# Side-chain swaps in an antibody against a FeoA-like protein

The target is a bacterial ferrous iron transporter FeoA-like domain-containing protein, and the binder is an antibody Fv.

Target sequence: MSGYQNKKMRLSQLKVGSKGIVKEFTDLEMSIKLMEMGCLPGEEVKVERIAPMGDPIAINVAGYQLSLRMREASTIILL

Starting design: VH: QITLKESGPTLVKPTQTLTLTCTFSGFSPDIDRVSDSWIRQPPGKALEWLALIDWEDEKFNNPSLKSRLTVTKDTSKNQVVLTMTNMDPVDTATYYCARFLVDTKKSYWGQGTLVTVSS VL: DIQMTQSPSSLSTSVGDRVTITCRASQGIDTLVAWYQQKPGKAPKLLIYEASLLQSGVASRFSGSGSGTDFTFTISSLQPEDVATYFCQQYFSEGITFGQGTKLEIK

Every structure and every change in binding described here is a computer prediction, not a measurement. Residues are numbered sequentially along each chain, without an antibody numbering scheme, and the binder's are marked heavy or light.

The site centers on a target loop running from Ala51 through Pro52, Met53, Gly54 and Asp55 to Pro56. The target's Arg49 and Ile50 lie on the preceding strand, Arg69 in another loop and Arg71 in a helix. Its Ser12 and Lys15 also belong to the site.

In the starting design, the heavy chain covers the target's Ile50, Pro52, Met53 and Gly54. The light chain shares target Met53 and reaches Arg49, Asp55 and Arg69.

## 1. Light D30N

Against the starting design, the light D30N candidate loses heavily on predicted affinity. Light Asp30, in CDR-L1, lies against target Arg69 and forms a salt bridge with it. With asparagine, the complex cannot be modelled reliably. Asparagine keeps nearly the same shape but has no charge, so the missing attraction to the arginine is the likely cause.

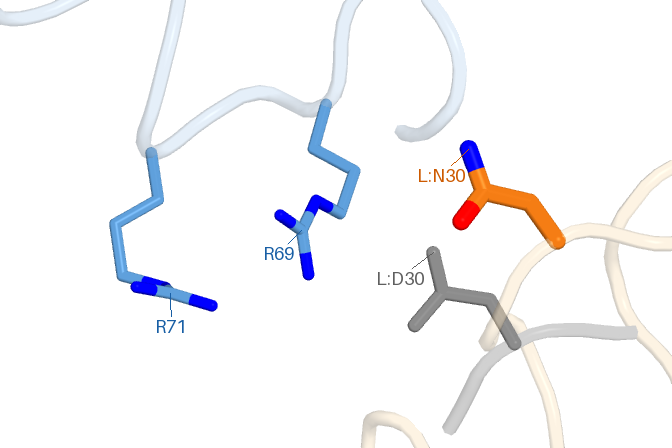
Light D30N near target Arg69 and Arg71, with the old side chain in gray, the new one in orange and the target's residues in blue. In every panel, a dashed line is a polar contact in that particular model; a bond that most other predictions lack is treated as absent in the text.

## 2. Heavy S35L

Taken alone, heavy S35L is predicted to bind far less tightly than the starting design. Heavy Ser35, in CDR-H1, makes a hydrogen bond to the backbone of target Pro52. The leucine variant has no trustworthy binding geometry. A leucine side chain cannot make that bond, and it is probably too bulky to sit so near the target's main chain.

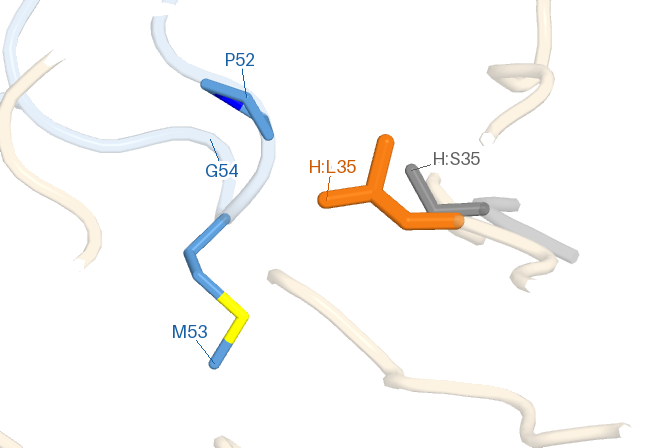
Heavy S35L beside target Pro52, Met53 and Gly54.

## 3. Heavy L52F

The heavy L52F candidate's modelled grip on the target is looser than before. Heavy Leu52, in CDR-H2, rests against target Pro52, as does heavy Phe60. After the swap, the antibody's placement is uncertain. Both side chains are hydrophobic, which suggests a problem of shape: a larger, rigid ring may not fit beside the proline.

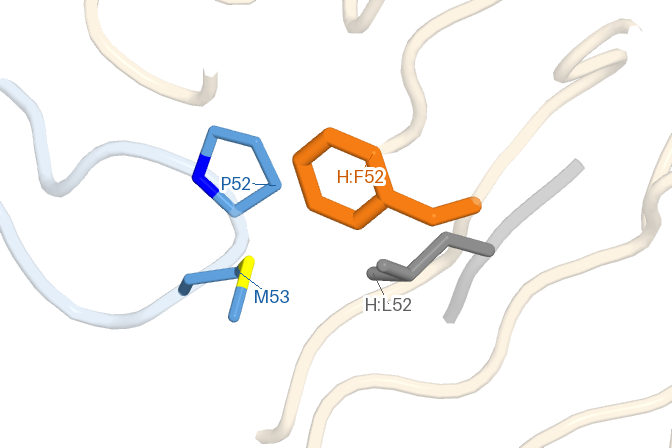
Heavy L52F with target Pro52 and Met53.

## 4. Light D30Q

Compared with the starting design, light D30Q loses on computed affinity. The salt bridge from light Asp30 to target Arg69 is again given up, and no dependable structure shows what glutamine does in its place. The penalty is smaller than with asparagine, for no evident reason, but neither neutral amide makes up for the carboxylate.

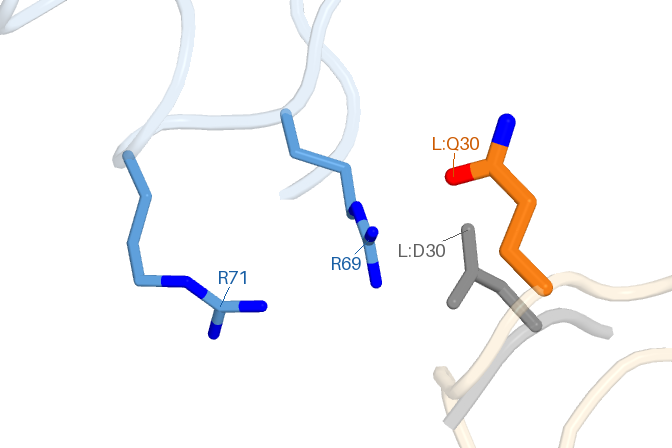
Light D30Q with target Arg69 and Arg71.

## 5. Light F92E

On its own, light F92E is expected to bind about as tightly as the starting design. Light Phe92, in CDR-L3, only grazes target Ala51 and Pro56, and glutamate does the same.

Elsewhere, heavy Arg33 gains a hydrogen bond to the backbone of target Ser12, and heavy Lys105 a salt bridge to target Asp55. Light Glu50 settles against target Arg69 and escapes the like charge of target Asp55. However, heavy Trp55 loses contact with target Gly54, and light Glu94 loses its salt bridge to target Arg49. These shifts may cancel, and the starting design remains the best design so far.

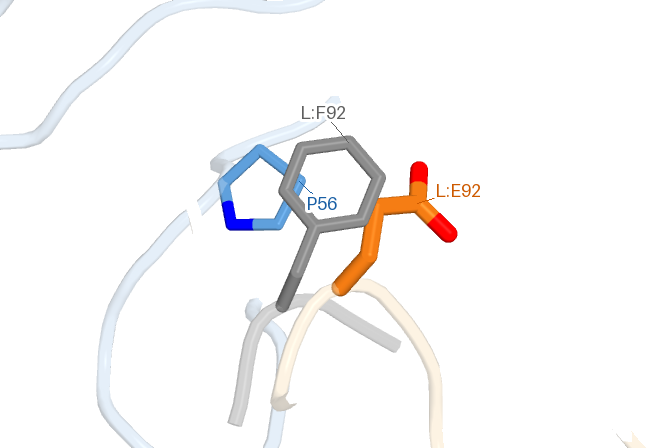
Light F92E near target Pro56.

## 6. Light E94D

With light E94D, the predicted grip is tighter than before. Light Glu94, in CDR-L3, lies against target Arg49 and forms a salt bridge with it. Aspartate keeps both interactions, so the contacts alone do not explain the gain. Being one methylene shorter, it may hold the same charge in place with less flexibility to give up. The swap is carried forward.

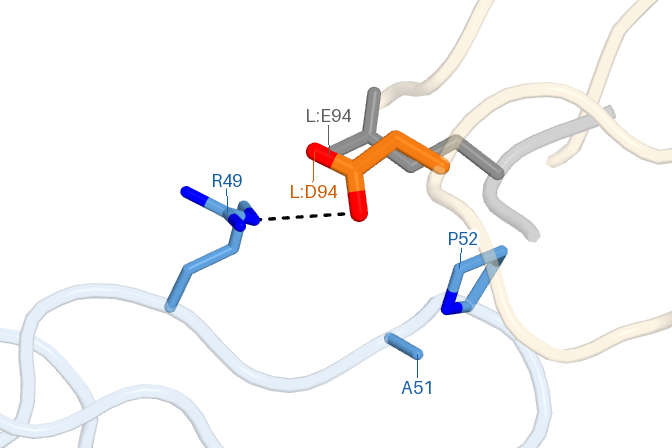
Light E94D with target Arg49, Ala51 and Pro52.

## 7. Heavy S35R

Against the best design so far, heavy S35R loses by a wide margin on modelled affinity. The swap removes the hydroxyl that bonds to the backbone of target Pro52, and no convincing bound arrangement emerges. Arginine can donate hydrogen bonds, but only at the end of a long side chain. As with leucine, lack of room is a plausible explanation.

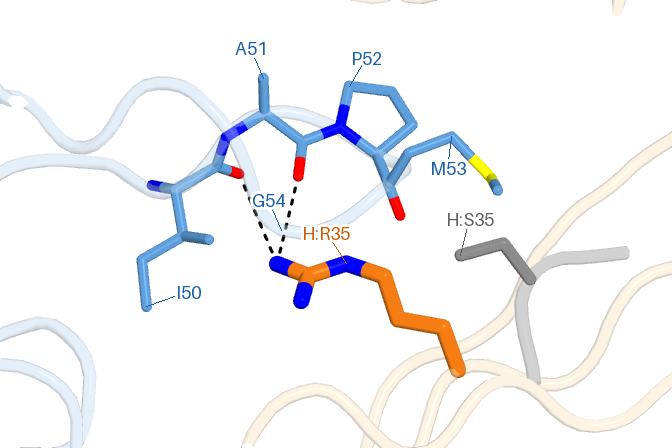
Heavy S35R beside the target stretch from Ile50 to Gly54.

## 8. Light F92K

By prediction, light F92K may well bind as tightly as the best design so far. In that design, light Phe92 leans on target Pro56, whereas lysine only brushes target Ala51 and Pro56. Heavy Arg33 again picks up the backbone of target Ser12, and heavy Lys105 pairs with target Asp55. Since either charge can replace the ring with little effect, this side chain seems to matter little. Phenylalanine stays.

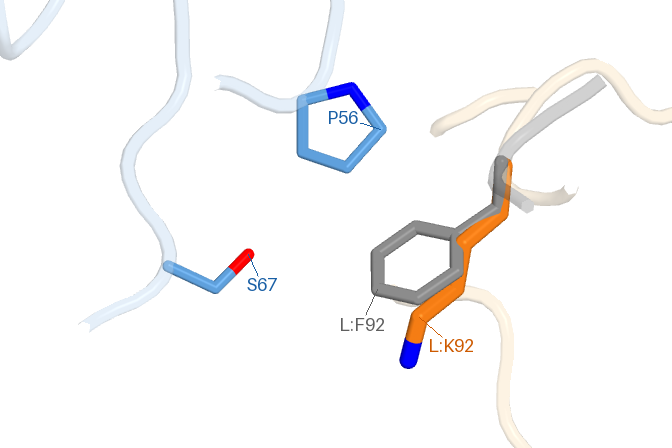
Light F92K with target Pro56 and Ser67.

## 9. Light D30G

The light D30G candidate's computed grip is looser than that of the best design so far. Where aspartate pairs with target Arg69, glycine makes no lasting contact, and light Leu32 also comes away from that arginine. The links from heavy Arg33 to target Ser12 and from heavy Lys105 to target Asp55 appear, but do not compensate. Asparagine, glutamine and glycine all lack the negative charge, which is probably what this position supplies.

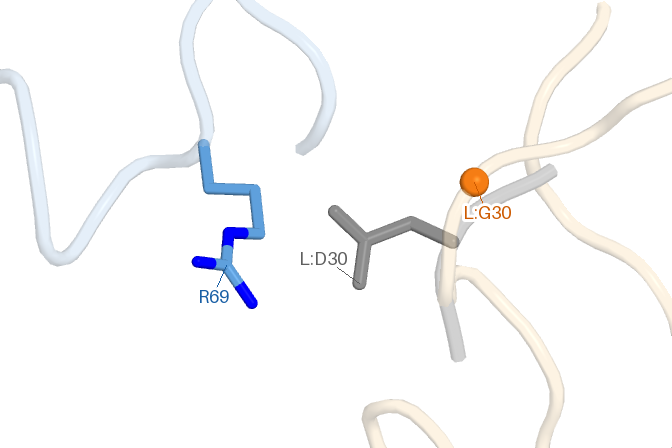
Light D30G near target Arg69.

## 10. Light Y91T

Set against the best design so far, light Y91T wins on predicted affinity. Light Tyr91, in CDR-L3, presses against target Met53, and threonine keeps that contact. Heavy Phe100 and heavy Val102 also meet this methionine, so space may be limited. A compact side chain with a methyl group might fit better than a large ring, though the unchanged contact cannot confirm it. The swap is kept alongside light E94D.

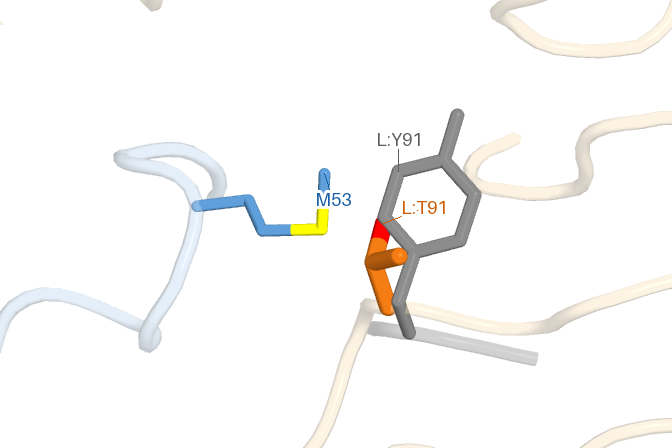
Light Y91T beside target Met53.

## 11. Heavy S35F

Taken alone, heavy S35F is expected to bind much less tightly than the best design so far. Phenylalanine cannot replace the serine's hydrogen bond to the backbone of target Pro52, and the model finds no reliable way to seat the antibody. Aliphatic, charged and aromatic replacements all carry large penalties, which points to a need for small size, a hydroxyl or both.

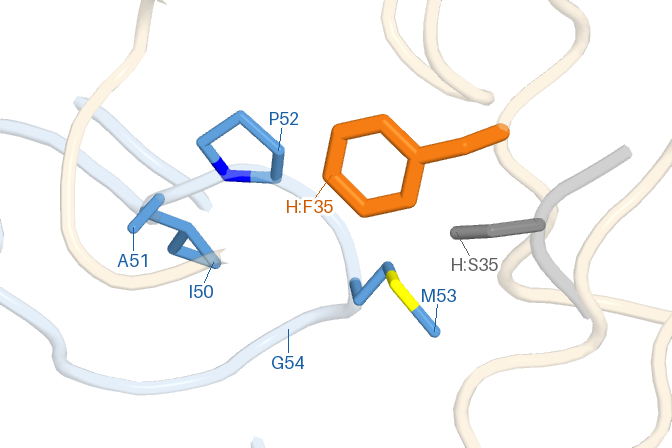
Heavy S35F with target Ile50, Ala51, Pro52, Met53 and Gly54.

## 12. Light D94K

After light D94K, the modelled hold on the target is looser than before. Light Asp94 forms a salt bridge with target Arg49, while lysine merely skims target Pro52. Heavy Leu52 gains contact with target Met53, and light Glu50 a salt bridge with target Arg71. These apparently cannot offset replacing an acid with a base near an arginine, and aspartate stays.

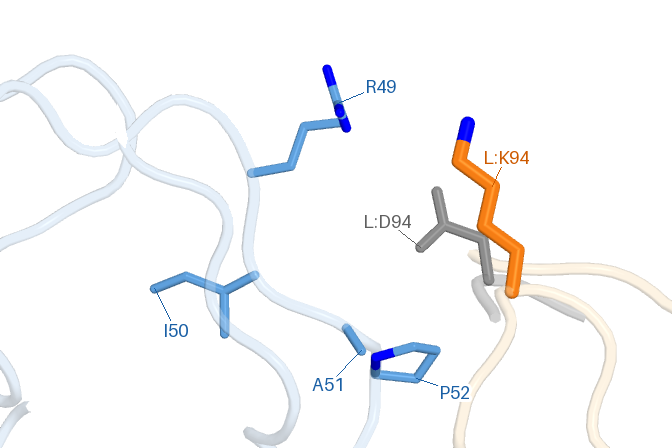
Light D94K near target Arg49, Ile50, Ala51 and Pro52.

## 13. Heavy E56A

Heavy E56A ties with the best design so far on computed affinity. Heavy Glu56, in CDR-H2, touches target Lys15 without forming a salt bridge, and alanine has no consistent contact with the target. The lost contact seems to be worth little: neighboring opposite charges need not contribute much, especially on flexible side chains that water can reach. The swap is not kept.

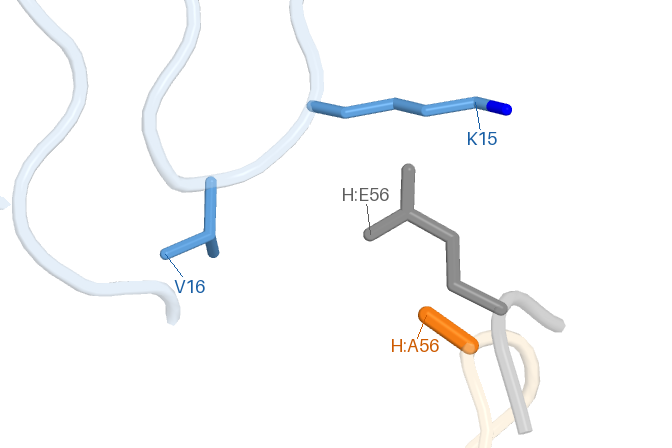
Heavy E56A with target Lys15 and Val16.

## 14. Light S93E

In the model, light S93E may well bind less tightly than the best design so far. Light Ser93, in CDR-L3, makes only glancing contact with target Arg49 and Pro52. Glutamate retains just the faint touch on the proline and forms no salt bridge with the arginine. Meanwhile, light Ile96 loses its contact with target Met53, so the longer side chain may be disturbing its own loop.

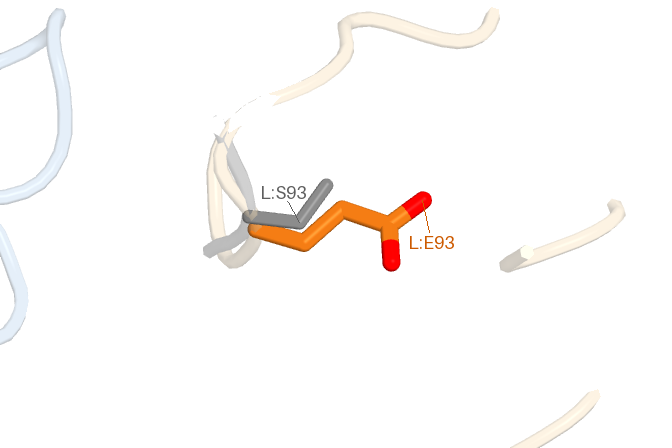
Light S93E, with no target residue near enough to be drawn.

## 15. Light S93R

The light S93R candidate's predicted grip is looser than that of the best design so far. Arginine trades the serine's faint contacts for equally faint ones with target Ala51 and Pro52. Light Glu50 gains a salt bridge to target Arg71, but light Asp94 loses its bridge to target Arg49. Long side chains of either charge thus cost another CDR-L3 residue a contact, suggesting that serine helps the loop keep its shape.

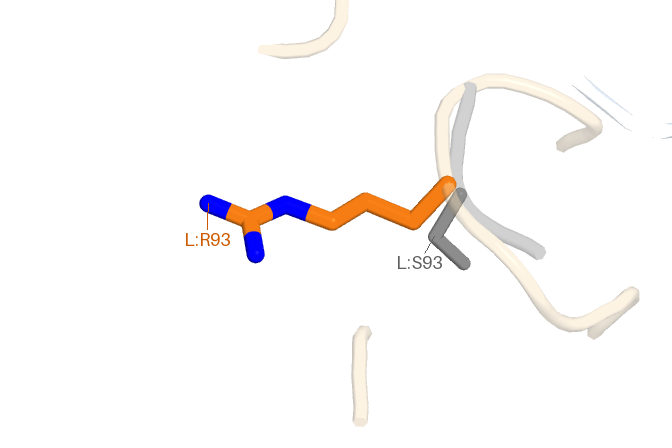
Light S93R, shown without target residues because none lies close enough.

## 16. Light T91N

Against the best design so far, light T91N loses on expected affinity. Threonine and asparagine both lie against target Met53, so the contacts do not distinguish them. Asparagine is similar in size but more polar, and it lacks a methyl group. Together with the tyrosine result, this suggests that the methionine is best met by a compact side chain with some nonpolar surface.

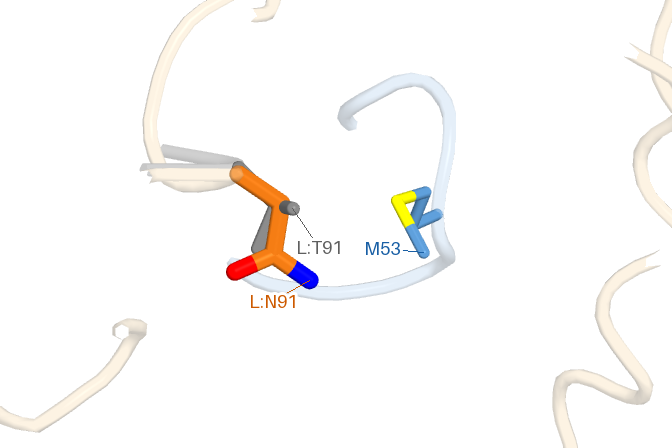
Light T91N next to target Met53.

## 17. Light L32F

On its own, light L32F is predicted to bind more tightly than the best design so far. Light Leu32, in CDR-L1, sits against target Asp55, Pro56 and Arg69, and phenylalanine keeps the same partners. Heavy Val102 now reaches target Gly54, while light Glu50 gains contact with target Arg69 and a salt bridge with target Arg71. A flat aromatic face suits both proline rings and arginine side chains, so it may fill this space better and help its neighbors settle. The swap is kept.

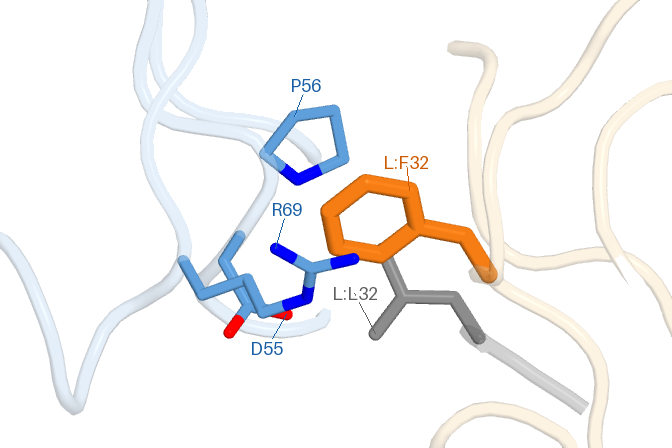
Light L32F with target Asp55, Pro56 and Arg69.

## The final design and what the target wants

The best design overall combines light L32F, Y91T and E94D with an unchanged heavy chain. Its predicted binding is far better than that of the starting design, and its interface is modelled with confidence.

Final design: VH: QITLKESGPTLVKPTQTLTLTCTFSGFSPDIDRVSDSWIRQPPGKALEWLALIDWEDEKFNNPSLKSRLTVTKDTSKNQVVLTMTNMDPVDTATYYCARFLVDTKKSYWGQGTLVTVSS VL: DIQMTQSPSSLSTSVGDRVTITCRASQGIDTFVAWYQQKPGKAPKLLIYEASLLQSGVASRFSGSGSGTDFTFTISSLQPEDVATYFCQQTFSDGITFGQGTKLEIK

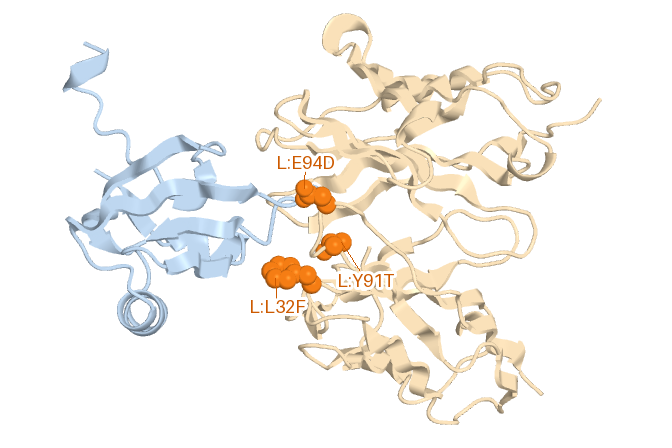
The whole final complex, with the target in pale blue, the binder in pale orange and the side chains changed by light L32F, Y91T and E94D as orange spheres.

The predictions favor a close, largely nonpolar fit around the target's Pro52 and Met53. Heavy Leu52 and Phe60 meet the proline, and the small heavy Ser35 bonds to its backbone. Heavy Phe100 and Val102 join light Thr91 and Ile96 around the methionine, with threonine preferred to tyrosine or asparagine at light 91. At light 32, an aromatic ring is favored over leucine against target Asp55, Pro56 and Arg69.

Around this core, they favor acids facing the target's arginines: light Asp30 for Arg69, and light Asp94, in preference to glutamate, for Arg49. The final model also pairs light Glu50 with target Arg69 and Arg71, and heavy Lys105 with target Asp55, although no swap tests these binder positions.

The predictions argue against bulk at heavy 35, phenylalanine at heavy 52, a neutral residue at light 30, a positive one at light 94, and long charged side chains at light 93. Light 92 and heavy 56 tolerate the swaps tried, with little predicted gain or loss.